Nanobody variants against a Weeksellaceae DUF1902 protein

The target is a DUF1902 domain-containing protein from Weeksellaceae. Its site consists of strands, adjoining loops and helices, and mixes aromatic, aliphatic and charged side chains. The binder is a 126-residue nanobody.

Target sequence: MENITFWRYQIINKGTMETPFYGVHEVYIDEKTAKVIMWTEDPVALGNYEDIEELRSDLQKILSDIKKQPILLEPDLENDLER

Starting nanobody: EVQLVESGGGVVQPGGSLRLSCAASGFTFSSYAMYWYRQAAGIERELIASINPYDRSAYVDSVKGRFTISRDNSENTMYLQMNSLRAEDTGLYYCARGNEEDSGNGYYIFRSIDYWGQGTLVTVSS

Predicted complex (target, then binder):
Amino acid sequence: MENITFWRYQIINKGTMETPFYGVHEVYIDEKTAKVIMWTEDPVALGNYEDIEELRSDLQKILSDIKKQPILLEPDLENDLER
Amino acid sequence: EVQLVESGGGVVQPGGSLRLSCAASGFTFSSYAMYWYRQAAGIERELIASINPYDRSAYVDSVKGRFTISRDNSENTMYLQMNSLRAEDTGLYYCARGNEEDSGNGYYIFRSIDYWGQGTLVTVSS
Repeated sequence: MENITFWRYQIINKGTMETPFYGVHEVYIDEKTAKVIMWTEDPVALGNYEDIEELRSDLQKILSDIKKQPILLEPDLENDLER
Repeated sequence: EVQLVESGGGVVQPGGSLRLSCAASGFTFSSYAMYWYRQAAGIERELIASINPYDRSAYVDSVKGRFTISRDNSENTMYLQMNSLRAEDTGLYYCARGNEEDSGNGYYIFRSIDYWGQGTLVTVSS
């Protein structure tokens, strides 16, 4: 059976709760388990668009997605993968 | 006709390196998200890395820091640089082309694979 993934933008804290370091990342979710299985190592860059409307649309998607989703703590994501 | 042809697999000792290539033809390569999957014997194919048209890349935890996905749109080729190889990395490696669609509910984009390569074998053994 082919694995199917969804992705969304989501804020990841690469710091700690005491010393946060927030960034927007692409986060990949396995359809079967609904768990995060991958995410971009660096925060997404807003570049390499060929069309200004692609940039505008992407910014709207970023804002929409991050409003709907909790902030993730990167160590928590890593612990979930180990399970 | 869409074609994806992997190459660069081989036999390597643990700790070694290999670079895989995926030569693409029959479509506008630069417009598509591309993926590497791998398949060990008796196991389903698993996604290991992705790269989108904007050069954003993502990795599963088991390969982070060891594997690097990249693309050269002028050569219609995707690459996977594999360093610090382990026995667990043994398997058949496939490149795949992604297709993204709206979910119909307006909240996120589905991703599906519509074309696969034939695979290239990587064997990590001492």

All structures and outcomes come from computation, not from experiment. Numbering is sequential along each chain and follows no antibody scheme. Each step edits the parent sequence, the best nanobody up to that point.

Step 1. In a word, the prediction for R56L with S57I is better, and by a large margin. In CDR2, R56 forms salt bridges with target E26 and D58, whereas leucine lies against target E26, T40, D42 and V44. Position 57 goes from a glancing contact to a backbone hydrogen bond with target E41. A compact nonpolar residue at 56 probably lets CDR2 settle against this target loop. Both edits are carried forward.

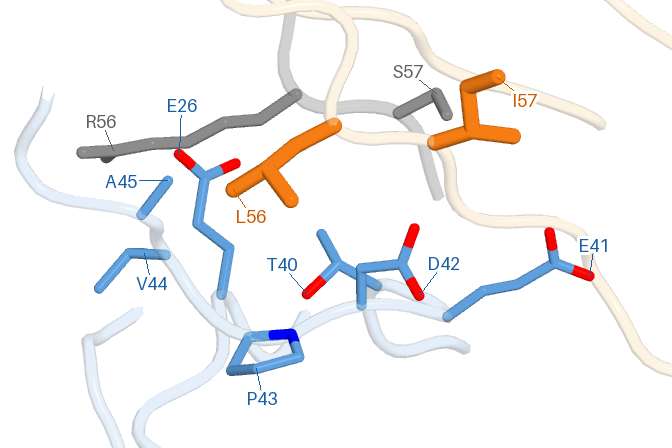
R56L and S57I beside target E26 and T40 to A45, with old side chains gray, new ones orange and target residues blue. Here and below, any dashes link polar atoms that lie close in one sampled model; the discussion ignores those that don't recur across predictions.

Step 2. If A58I with R111Y is tested, it should come out far behind the parent sequence. In the parent, CDR2 residue A58 nestles against target M38, W39 and T40, while CDR3 residue R111 pairs with the backbone of target T5. The variant cannot be placed reliably. Isoleucine may crowd the space around 58, although R111Y could also contribute.

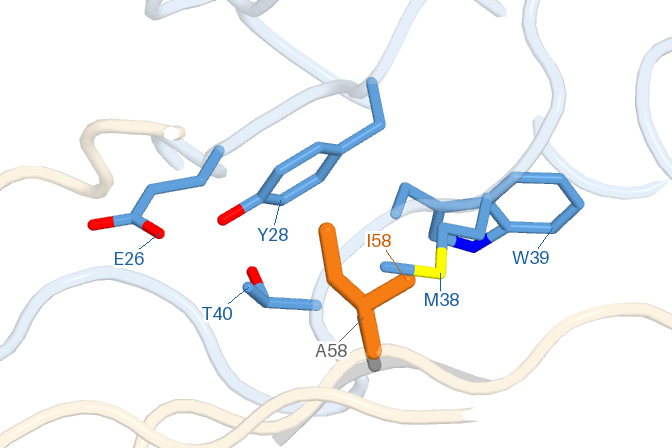
A58I laid onto the parent pose, near target Y28, M38, W39 and T40.

Step 3. Checked in silico, the combination of L56R, I57T and Y107L looks like a large downgrade. It replaces both CDR2 residues edited in step 1, along with a CDR3 tyrosine that only grazes target R8 and Q69. No dependable pose emerges, so contacts cannot apportion the loss.

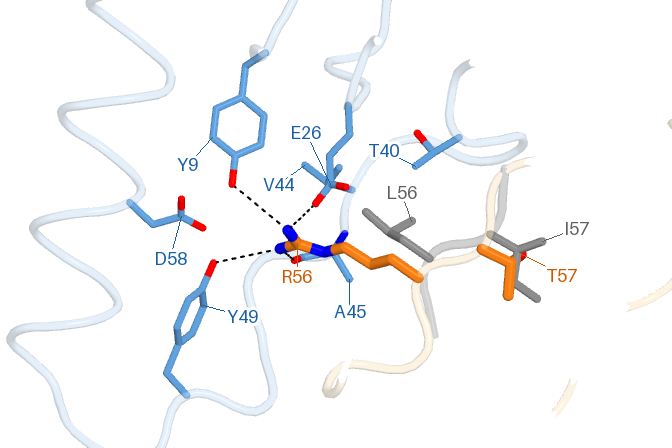
L56R and I57T with target Y9, E26, T40, Y49 and D58.

Step 4. With L56R, Y107F and F110S in place, predicted binding is weaker than for the parent sequence. R56 recovers its salt bridges and F107 reaches target K68, but serine gives up most of the packing of F110 against target I4 and F6. The restored charge pairs apparently fail to offset the lost nonpolar contact.

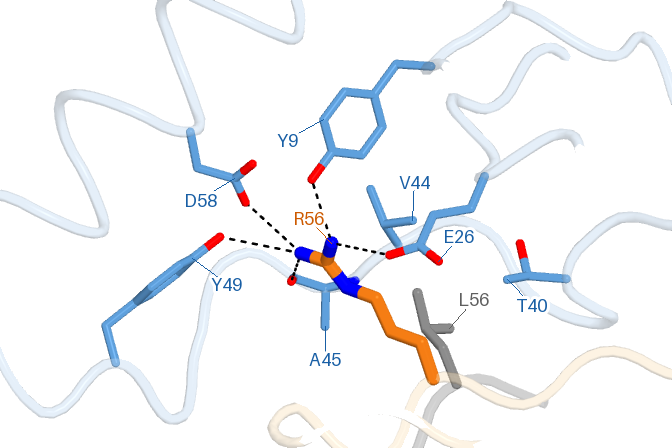
L56R among target Y9, E26, V44, Y49 and D58.

Step 5. In the variant with Y54G, I109V and I113V, the modelled association is weaker than in the parent sequence. Glycine removes the CDR2 ring that rests on target Y49. In CDR3, positions 109 and 113 lose their backbone hydrogen bonds to target W7 and N3, respectively. Loosening of either loop could account for the decline.

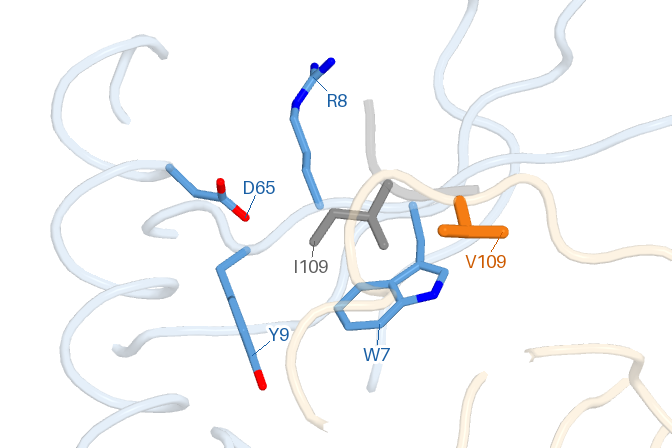
I109V near target W7, R8, Y9 and D65.

Step 6. Calculations indicate that I57K, I109V and F110S together are about neutral toward complex formation. K57 keeps the backbone bond to target E41, V109 keeps the one to target W7, and S110 still meets target F6. Main-chain pairing seems to tolerate these side chains, so I109V and F110S need not explain the preceding losses. The parent sequence is retained.

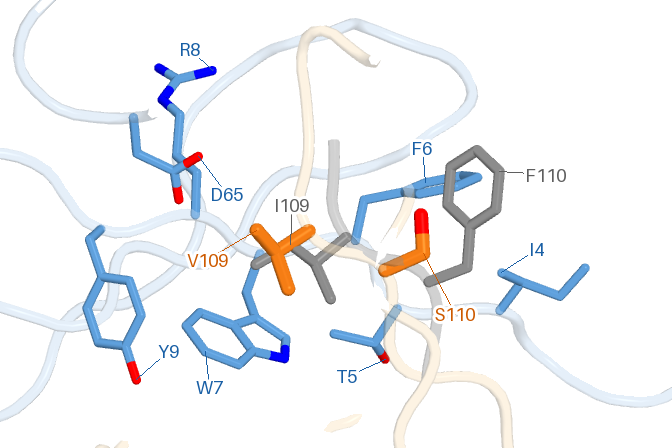
I109V and F110S along target I4 to Y9.

Step 7. Summed up in a word, the forecast for L56R with R111H is worse. H111 preserves the backbone bond to target T5 but no longer leans on target W7. R56 again pairs with target E26 and D58, while binder Y35 and L47 lose contact with target Y28. Either edit may be responsible.

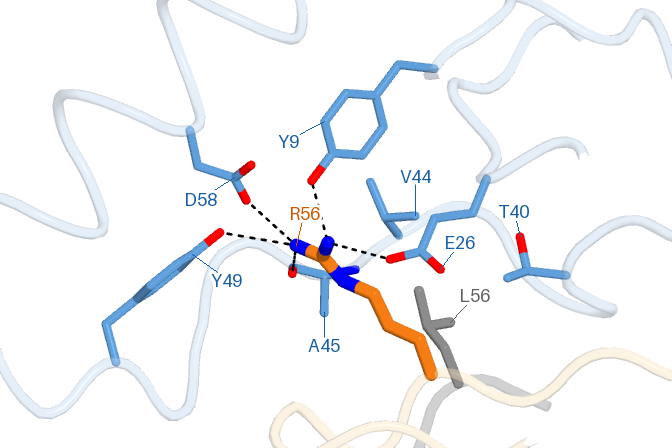
L56R with target E26, T40, V44, A45 and D58.

Step 8. If P53K is tested, it is expected to come out ahead of the parent sequence. This CDR2 proline has no lasting contact with the target, whereas lysine forms a salt bridge with E54 on a target helix. Neighboring binder Y54 gains a hydrogen bond to the same glutamate. A long, positive side chain plausibly suits this acidic spot, and the edit is kept.

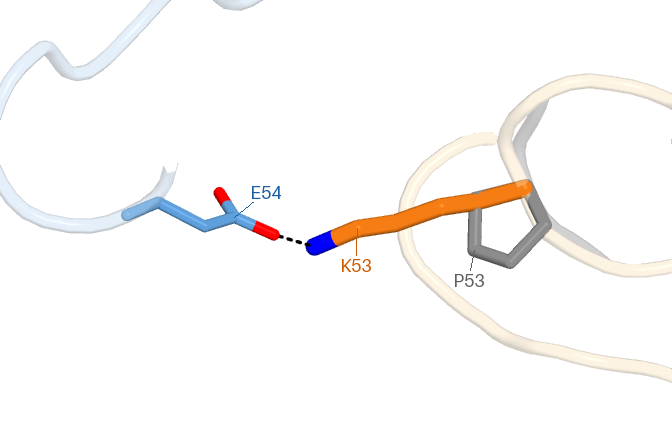
P53K and target E54.

Step 9. Examined in silico, L56R alone looks like a downgrade. Arginine trades leucine's contacts with target T40, D42 and P43 for salt bridges to target E26 and D58 and hydrogen bonds to target Y9 and Y49. This step isolates the preference for leucine. The cost of stripping water from the charged groups may exceed what their pairing returns.

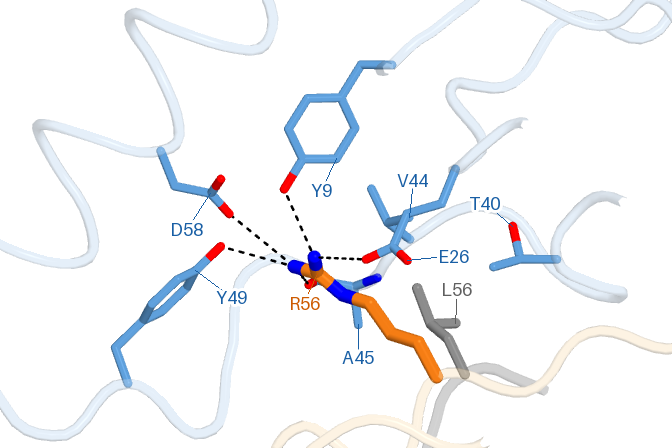
L56R beside target Y9, E26, T40, V44, Y49 and D58.

Step 10. With D102L in place, computed binding is weaker than for the parent sequence. The CDR3 aspartate only brushes target W7 and K61, and leucine finds no stable partner, so local contacts explain little. The effect may be indirect, since binder Y35 and G106 lose hydrogen bonds to target Y28 and K68, respectively.

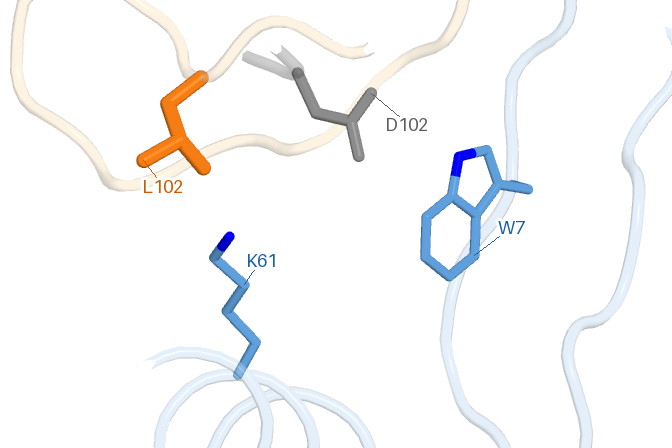
D102L with target W7 and K61.

Step 11. In the variant with K53N and A58W, predicted binding is far weaker than in the parent sequence. No trustworthy arrangement of the complex is found. Asparagine lacks the charge that pairs with target E54, and tryptophan is probably too bulky for alanine's place against target M38, W39 and T40.

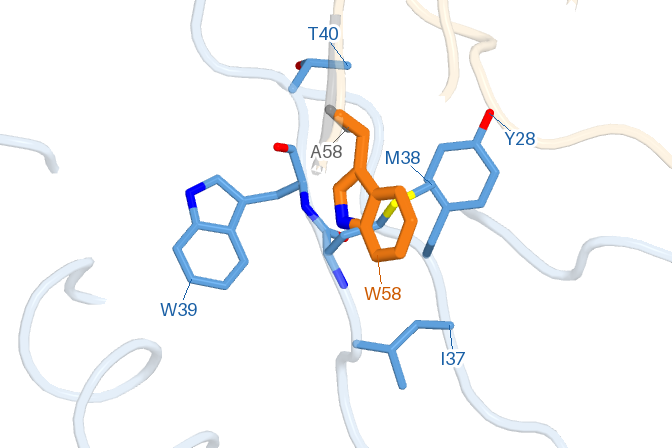
A58W superimposed on the parent pose, with target Y28 and I37 to T40.

Step 12. Calculations indicate that Y35M with A58V strongly disfavors complex formation. The variant's pose is unresolved. Methionine cannot reproduce the hydroxyl and ring with which CDR1 residue Y35 engages target Y28 and T5. Even valine may be too large at 58, though the two effects are not separated.

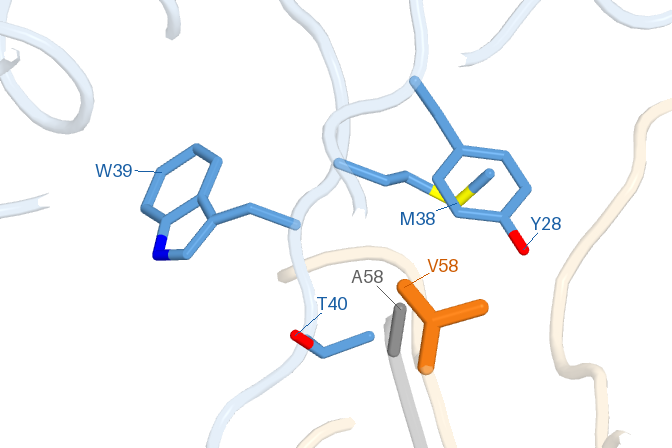
A58V near target Y28, M38, W39 and T40.

Step 13. In a word, the prediction for I57L, D102E and I113H together is better. L57 maintains the backbone bond to target E41. Neither E102 nor H113 holds a steady contact, so the pairing of I113 with target N3 disappears. The pose shifts: binder Y107 takes over the backbone bond to target W7 from I109, which now pairs with target T5, and binder N105 meets target F6. This new CDR3 register may underlie the gain, but no single edit can be credited. All three are carried forward.

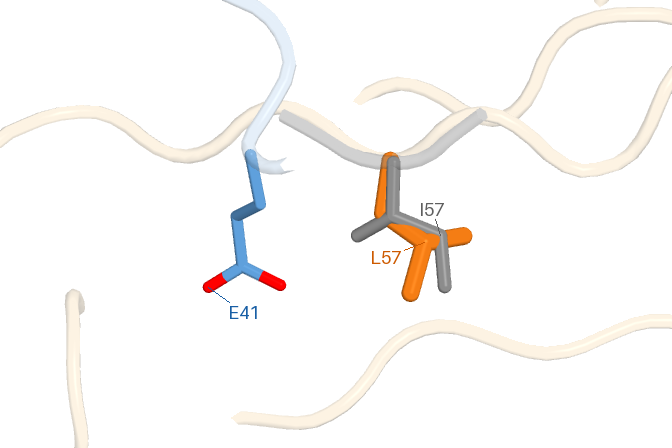
I57L and target E41.

Step 14. If Y35T, N105W and I109H are tested together, they should come out behind the parent sequence. T35 loses a marginal contact with target Y28, W105 stays on target F6, and H109 retains isoleucine's contacts with target T5, W7 and Y28. The contacts do not explain the decline, although polar histidine may suit that aromatic patch less well.

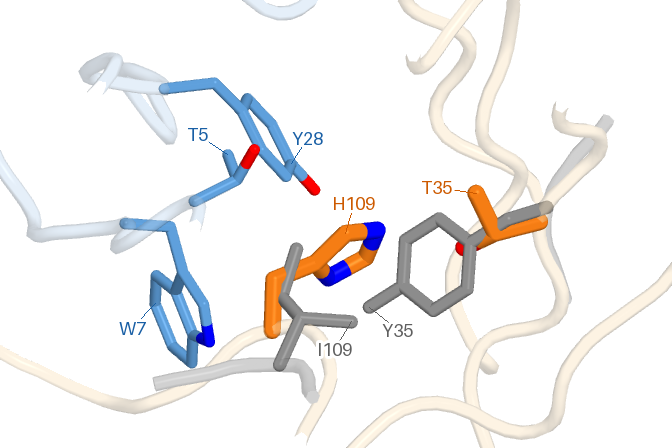
I109H and Y35T with target T5, W7 and Y28.

Step 15. Checked in silico, the set K53P, E100Y and Y107F looks like a downgrade. Proline forfeits the salt bridge to target E54, and Y100 in CDR3 loses glutamate's hydrogen bond to target W7. Where Y107 pairs with the backbone of target W7 and packs against target W7, Y9 and K61, phenylalanine only skims the surface. Any of these losses could matter.

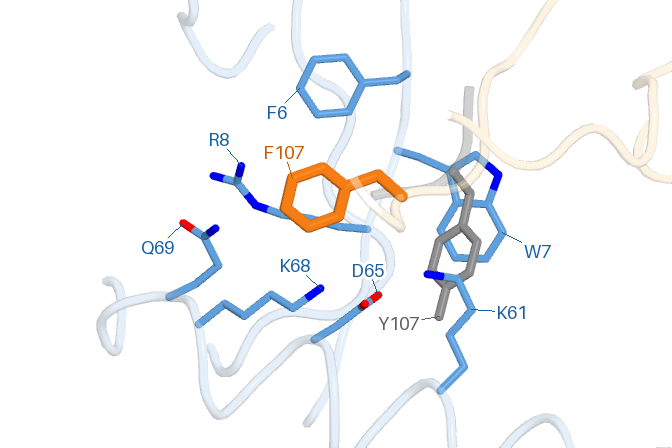
Y107F with the parent laid onto the variant's pose, near target F6, W7, R8 and K61.

Step 16. With A58L and Y107L in place, binding is predicted to be far weaker than for the parent sequence. The complex cannot be modelled with confidence. Leucine may overfill the space beside target M38, W39 and T40 at binder position 58, and at 107 it removes the ring lying against target W7 and Y9.

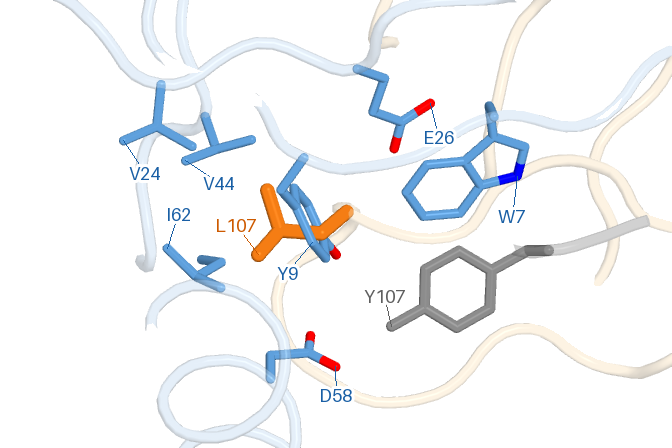
Y107L laid onto the parent pose, with target W7, Y9, E26 and D58.

The best design overall is that of step 13, which differs from the start by P53K, R56L, S57L, D102E and I113H. It ranks far above the starting nanobody, and its interface is predicted with moderate confidence.

Final sequence: EVQLVESGGGVVQPGGSLRLSCAASGFTFSSYAMYWYRQAAGIERELIASINKYDLLAYVDSVKGRFTISRDNSENTMYLQMNSLRAEDTGLYYCARGNEEESGNGYYIFRSHDYWGQGTLVTVSS

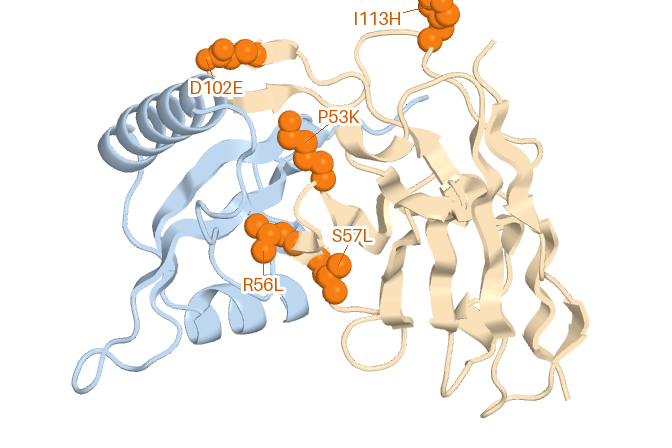
The final complex, with the target pale blue, the binder pale orange and side chains that differ from the start as orange spheres.

Against this target, the predictions favor an interface carried by CDR2 and CDR3. The clearest preferences, each isolated by a single edit, are lysine at binder position 53, opposite target E54, and leucine over arginine at 56, against the target's T40 to V44 loop. Position 57 bonds to target E41 through its backbone and does so as isoleucine, leucine or lysine. Position 58 appears to need a small side chain, since every replacement of alanine accompanies a large predicted loss, though always alongside another edit.

In CDR3, the favored design pairs its backbone with target T5 and W7 and surrounds that tryptophan with glutamate at 100, tyrosine at 107 and isoleucine at 109, although the evidence for these side chains comes only from combined edits. The predictions argue against bulk at 58, leucine at 102, and exchanging nonpolar packing at 56 for salt bridges.